Client: What surface does this nanobody cover on its target, ferredoxin?

The target sequence is MPYVITQACVDVMDKSCMEECPADCIYEGDRMLYIQPDECVECGRCEPVCPQISIFHHEDLPEEGRRFERINAEFFTLGLGGEPLGSPGGARKVGRVGHDHPEAVA

The starting nanobody is QVQLQESGGGLVQPGGSLRLSCAASGFTLDVKSSSWVRQAPGEGREWVSTIYWETGEPYYADSVEGRFTIARDNVKNTLYLLMDSLKSDDTAVYYCARKIRLEDGGAEVYWGQGTQVTVSS

A model of the two together, with the target as the first chain:
Amino acid sequence: MPYVITQACVDVMDKSCMEECPADCIYEGDRMLYIQPDECVECGRCEPVCPQISIFHHEDLPEEGRRFERINAEFFTLGLGGEPLGSPGGARKVGRVGHDHPEAVA
Amino acid sequence: QVQLQESGGGLVQPGGSLRLSCAASGFTLDVKSSSWVRQAPGEGREWVSTIYWETGEPYYADSVEGRFTIARDNVKNTLYLLMDSLKSDDTAVYYCARKIRLEDGGAEVYWGQGTQVTVSS
């Protein structure tokens, strides 16, 4: 059960969390970052380093951020910019994806 | 409700030391973690340190590790940042933040208003 990036990341995209992730499972949209839930190993290294405090374990999500559990997952399963990303197995190889989940930025 | 107030900032010479405090007022809830985040003029926020409240396990940014010590006093409901060997690059407004588990479930993050630290030769 993964960690989740919430709305405080939108238009900030600090990326310190990407540097800490041993699974390289934090992917770059246009306006926020997204954690791939099947690649996340629940190590928690990303949580403390976010200067916006935008990252929570899914069990600790604040009410206003609860929808982001689905949003992080759907970033990978919906064909938002063509074929779904699925589980690429590494964010660094993918680079900037070029879109966001529409509900994340609405 | 919960209010956080930082104190202990000031003007100090390079190589000097300061102790920042972050006092919480209101009822103490189930605190999960507390953090220090700083922001220099014209820059984005930079994470400095986090302590997990129950275990006391600390984490530090590379830029401050070995020079700064985060600590909490559960009795006084206060977070500290002991800053040694200060450099001009440490000049910033320092904010404390606290992640709290609410009685009704979920979590909440509270921020203080900040305290200025200036390191000037």
């Amino acid at each position: 059960m993964p960690y989740v990036i919430t709305q405080a990341c939108v238009d900030v995209m600090d990326k310190s969390c990407m540097e800490e992730c041993p699974a390289d499972c934090i992917y770059e949209g246009d306006r926020m970052l997204y954690i791939q839930p099947d690649e996340c190993v629940e190590c928690g290294r990303c949580e403390p380093v976010c200067p916006q405090i935008s990252i929570f374990h899914h069990e600790d999500l604040p009410e206003e951020g609860r929808r982001f559990e689905r949003i992080n997952a759907e970033f990978f399963t919906l064909g938002l910019g063509g074929e779904p990303l699925g589980s690429p197995g590494g964010a660094r190889k993918v680079g900037r994806v070029g879109h966001d989940h529409p509900e994340a930025v609405a | 409700q919960v209010q956080l107030q930082e104190s202990g900032g000031g003007l100090v010479q390079p190589g000097g030391s300061l102790r920042l405090s972050c006092a919480a007022s209101g009822f103490t809830l189930d605190v999960k973690s507390s953090s220090w985040v700083r922001q220099a003029p014209g820059e984005g926020r930079e994470w400095v340190s986090t302590i997990y409240w129950e275990t006391g396990e600390p984490y530090y940014a590379d830029s401050v590790e070995g020079r700064f010590t985060i600590a909490r006093d559960n009795v006084k409901n206060t977070l500290y940042l002991l800053m040694d060997s200060l450099k001009s690059d440490d000049t910033a407004v320092y904010y404390c933040a606290r992640k709290i588990r609410l009685e009704d479930g979920g979590a909440e993050v509270y921020w203080g208003q900040g305290t200025q630290v200036t390191v000037s030769s």

Consultant: It covers a patch where ferredoxin's acidic E47 and D60 accompany the nonpolar P48, V49, P51, I53 and F56. The binder meets the acids with its CDR loops, and the nonpolar residues with both loops and framework. Numbering runs sequentially along each chain, without an antibody scheme. Every structure and binding effect here is computed, not measured.

Client: What does K99W do to the starting design?

Consultant: The binder's K99, in CDR3, forms a salt bridge with target E47, hydrogen bonds to the backbone of I55 and rests against F56. With tryptophan, the nanobody is predicted to bind far more weakly. No reliable pose emerges, probably because a neutral ring cannot replace lysine's charged tip. The start remains the working design.

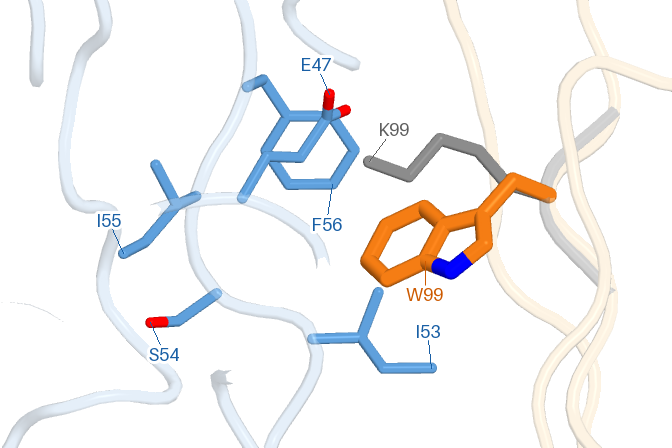
K99W is overlaid on the earlier pose near target E47, I55 and F56, with the old side chain gray, the new one orange and target residues blue. The close-ups each come from a single predicted structure, whose polar contacts are dashed; a bond that most other predictions lack is treated as absent in the text.

Client: How about T50S?

Consultant: In CDR2, T50 touches target P48 and hydrogen bonds to its backbone. The edit is computed to be strongly unfavorable, leaving the binder's placement uncertain. Serine keeps the hydroxyl, which suggests that threonine's methyl group matters.

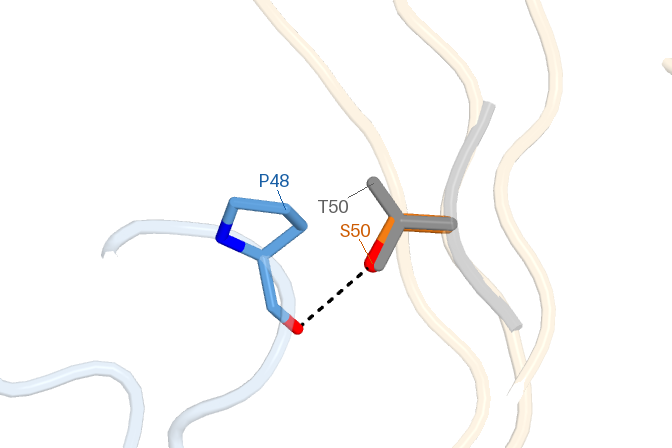
T50S is shown beside target P48.

Client: And Y52R?

Consultant: This CDR2 tyrosine hydrogen bonds to target E47. The modelled interaction gets much weaker, with no dependable pose. Arginine could pair with an acid in principle, so the site may depend on tyrosine's particular reach and rigidity.

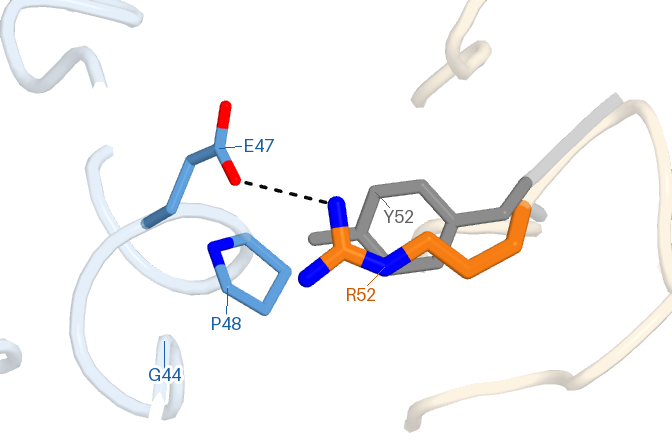
Y52R appears with target G44, E47 and P48.

Client: What happens with A107K?

Consultant: A107, in CDR3, lies against target F56 and D60. Predicted binding falls sharply, and the complex is too uncertain to assign contacts. Despite the nearby acid, a charged tip may be poorly accommodated beside the aromatic ring.

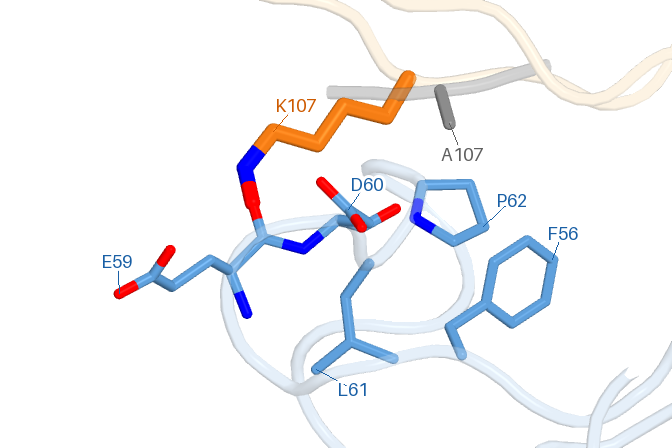
A107K is drawn with target F56, D60 and their neighbors.

Client: Suppose K32R and A107W go in together?

Consultant: K32, in CDR1, makes a salt bridge to target D60, which the binder's A107 also touches along with F56. The pair is computed to be very unfavorable and yields no trustworthy arrangement. Two larger side chains might crowd that acid, but their effects cannot be separated.

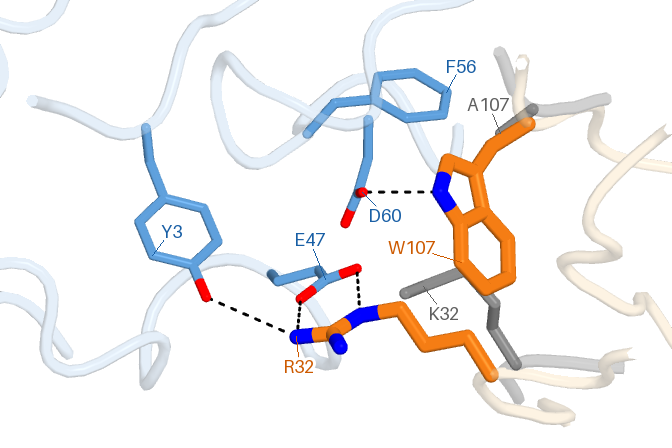
A107W and K32R are shown with target Y3, E47, F56 and D60.

Client: What about T50L with V109L?

Consultant: The binder's T50 meets target P48, while V109 in CDR3 sits against target I53 and F56. This variant is predicted to bind much more weakly and has no settled pose. Leucine may be too long at either site, and it also removes threonine's hydroxyl.

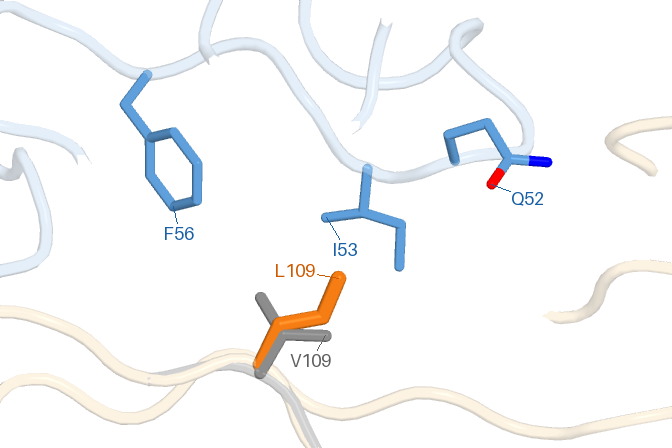
V109L is superimposed on the earlier pose near target Q52, I53 and F56.

Client: How does Y52T with G106L fare?

Consultant: The binder's Y52 bonds to target E47, and G106 in CDR3 only grazes target D60 and L61. The modelled interaction weakens greatly, and its geometry is unclear. Threonine probably cannot reach the acid, though losing glycine's flexibility could also contribute.

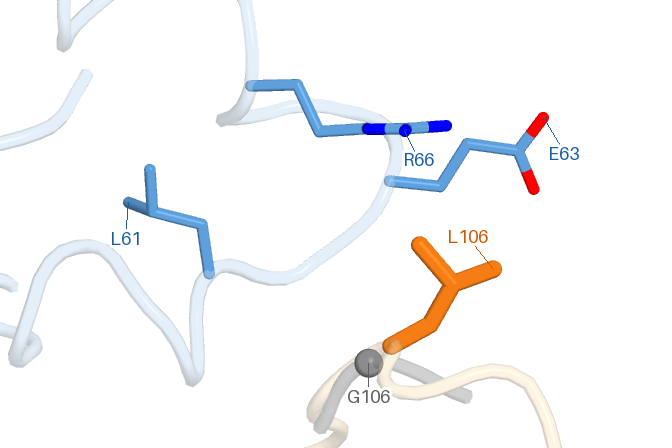
G106L appears with target L61, E63 and R66.

Client: What does E108D change?

Consultant: E108, in CDR3, has no consistent contact with ferredoxin. Predicted binding stays about the same. The aspartate just brushes target P62, and keeping the charge at a peripheral site plausibly changes little. The working design is still the starting one.

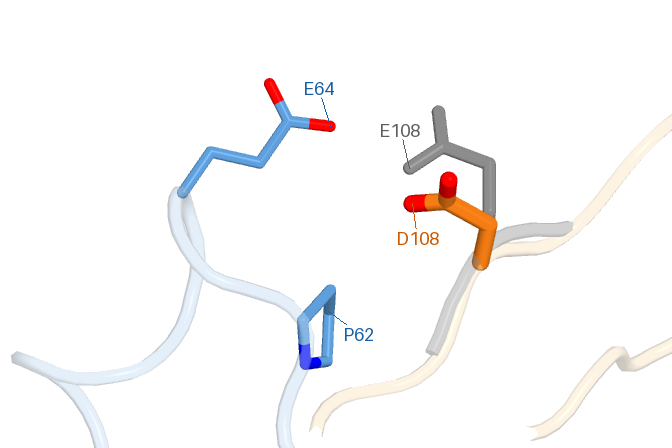
E108D is drawn near target P62 and E64.

Client: And the step combining K32Q and A107N?

Consultant: Both original residues contact target D60, the lysine through a salt bridge, and the alanine also meets F56. The combination is computed to be highly unfavorable. No convincing pose remains; the lost charge, a polar amide beside the target's ring, or both may be responsible.

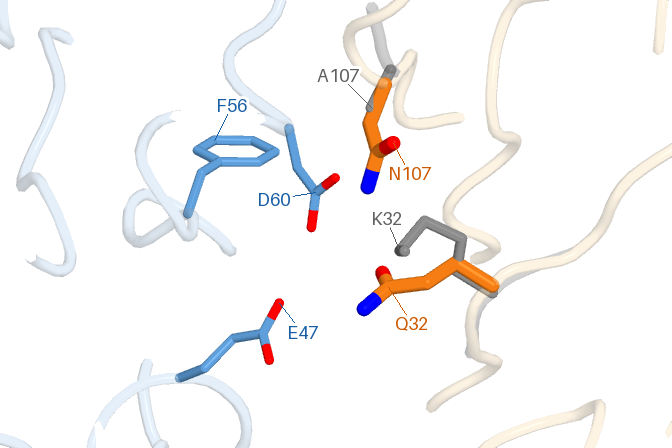
A107N and K32Q appear with target E47, F56 and D60.

Client: What about A107L?

Consultant: Alanine offers target F56 and D60 only a methyl side chain. With leucine, the nanobody is predicted to bind far more tightly, and this becomes the working design. L107 nestles against the same two residues, and its backbone now hydrogen bonds to that of target D60. A moderately larger nonpolar group probably fills the space better and seats the loop.

Elsewhere, binder K99 gains contact with target I53, binder T50 loses its hydrogen bond to target P48, and binder D104 comes close to the similarly charged target E63.

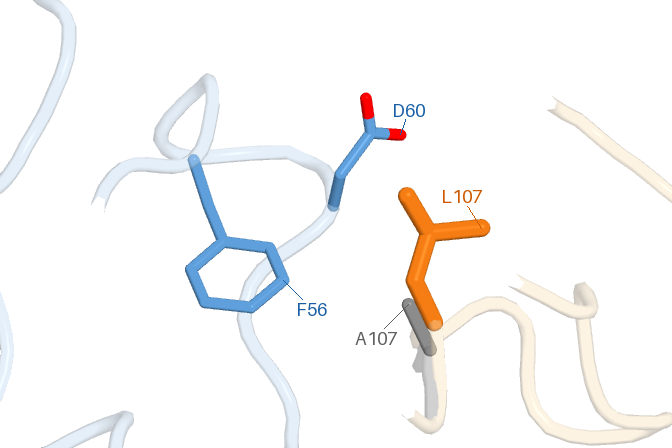
A107L is shown with target F56 and D60.

Client: From there, what do R101K and G106T do?

Consultant: In CDR3, R101 forms a salt bridge with target D60, while G106 skims target D60 and L61. The modelled interaction gets weaker, so neither edit is kept. K101 preserves the bridge and T106 lightly touches target L61, P62, E63 and R66, but binder K32 loses its own bridge to D60. That loss may outweigh new packing between binder Y52 and target E47.

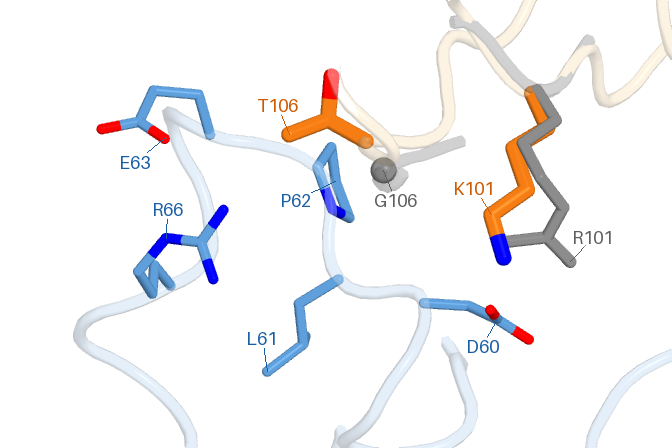
G106T and R101K are drawn with target D60, L61, P62, E63 and R66.

Client: How does Y52G turn out?

Consultant: The tyrosine still hydrogen bonds to target E47. Removing it is computed to be severely unfavorable, with no clear docking position. Glycine leaves no side chain to reach the acid and may also loosen CDR2.

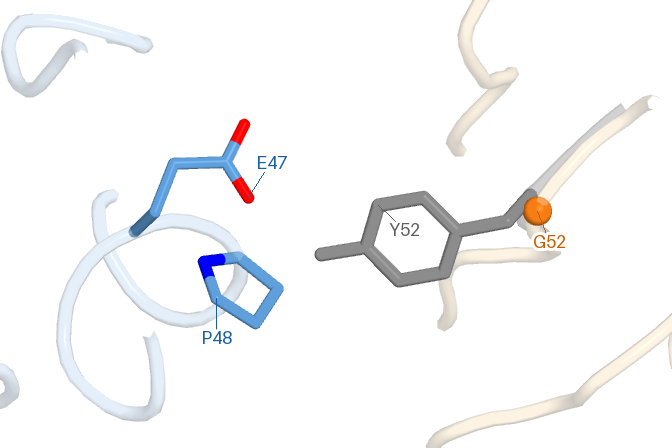
Y52G is shown near target E47 and P48.

Client: And A97E together with K99N?

Consultant: A97, at the base of CDR3, scarcely contacts target I53, whereas the binder's K99 engages target E47, I53, I55 and F56. Much weaker binding is predicted, without a reliable pose. Adding an acid while removing a positive charge probably suits this acidic surface poorly, although neither edit is isolated.

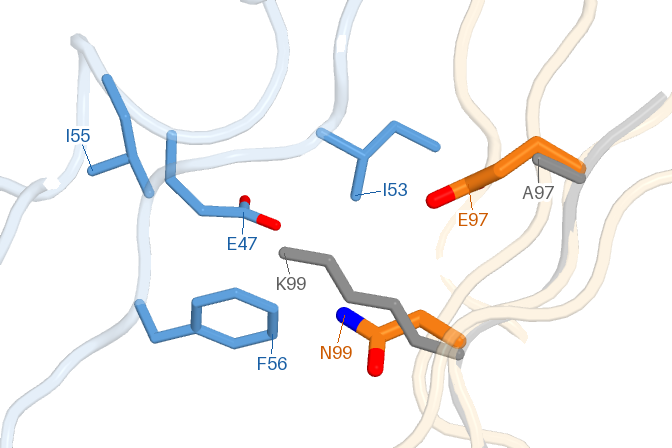
K99N and A97E are overlaid on the earlier pose with target E47, I53, I55 and F56.

Client: What follows from Y52F plus L107F?

Consultant: The binder's Y52 bonds to target E47, and its L107 fits against target F56 and D60, with a backbone bond to the latter. The modelled interaction becomes far weaker and the placement doubtful. Phenylalanine lacks the hydroxyl at one site and may be too bulky at the other; either could explain it.

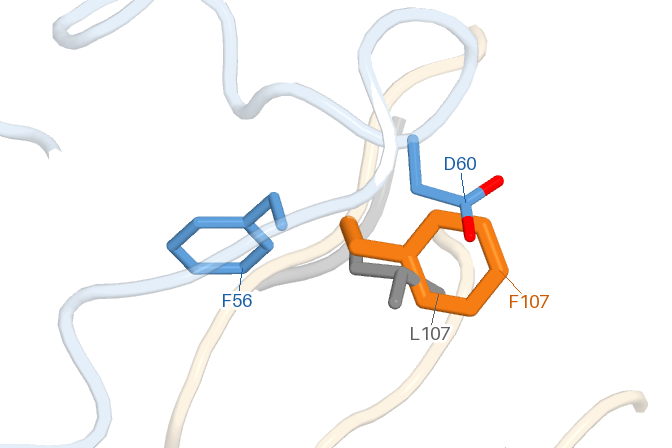
L107F appears beside target F56 and D60.

Client: What about T50G?

Consultant: In the working design, T50 leans on target P48 without the earlier hydrogen bond. The glycine variant is predicted to bind much more weakly. G50 makes no lasting contact, and binder W47, Y52 and K99 lose contacts with target P51, E47 and F56, respectively. Threonine's shape seems to support the surrounding interface, which would fit the serine result too.

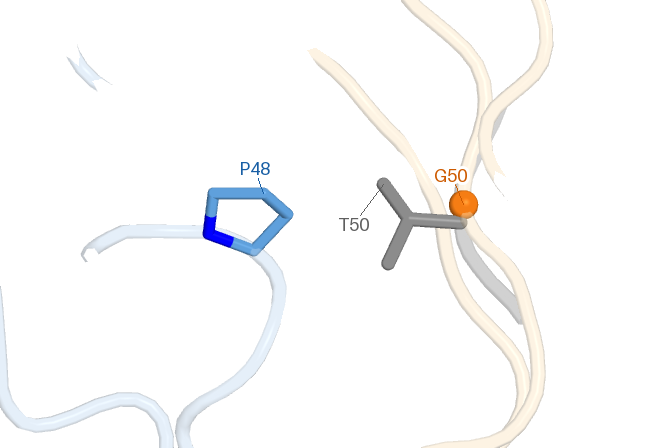
T50G is drawn with target P48.

Client: How do W53Y and D104S fare together?

Consultant: W53, in CDR2, has no regular target contact, and D104, in CDR3, sits near target E63, acid beside acid. The pair is computed to be favorable, and both edits join the working design. Neither new residue contacts ferredoxin steadily. The like-charge pairing disappears, as does one between binder E108 and target E64, although binder W47 loses contact with target P51. Reduced repulsion is a plausible reason, but neither edit can be credited alone.

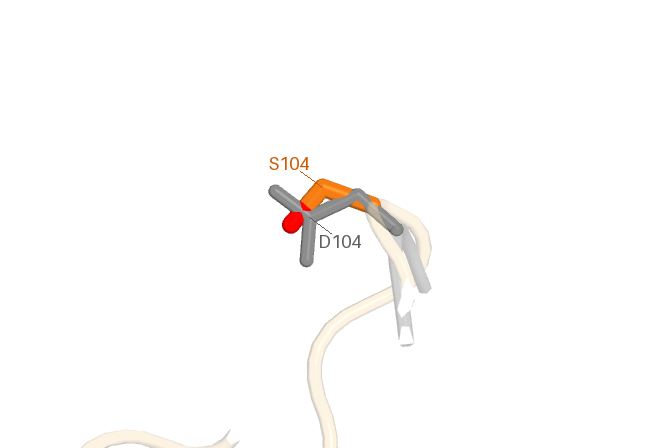
D104S is shown with no target residue close enough to draw.

Client: What happens with R101G and G105D?

Consultant: The binder's R101 pairs with target D60, and G105, also in CDR3, has a glancing contact with target E59. Predicted binding drops steeply, so the working design stands. The pose is unresolved, but losing a salt bridge and adding a negative charge near target acids could both hurt.

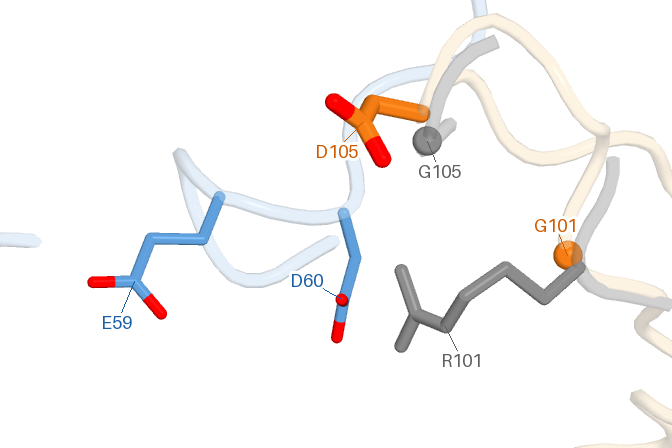
G105D and R101G are superimposed on the earlier pose with target E59 and D60.

Client: Which design comes out best overall?

Consultant: The one carrying W53Y, D104S and A107L. It has a confidently modelled interface and is predicted to bind far more tightly than the start.

Its sequence is QVQLQESGGGLVQPGGSLRLSCAASGFTLDVKSSSWVRQAPGEGREWVSTIYYETGEPYYADSVEGRFTIARDNVKNTLYLLMDSLKSDDTAVYYCARKIRLESGGLEVYWGQGTQVTVSS

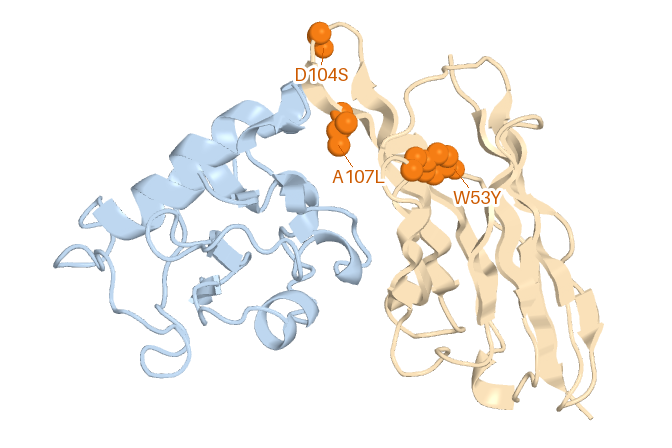
The whole final complex shows ferredoxin in pale blue and the nanobody in pale orange, with side chains that differ from the start as orange spheres.

Client: So what does this target want from a binder?

Consultant: The predictions favor well-placed partners for its acids: binder K99 and Y52 for target E47, and binder K32 and R101 for target D60. They also favor closely fitted packing, with binder W47 and T50 on target P48, V37 on target P51, and V109 and W111 on target I53. The clearest predicted gain comes from leucine at binder position 107, against target F56 and D60.

They disfavor lysine at that position, shrinking binder T50, and replacing Y52 or K99. Aromatics or asparagine at 107 also look risky, as do acidic residues at the tip of CDR3, though that evidence comes only from paired edits.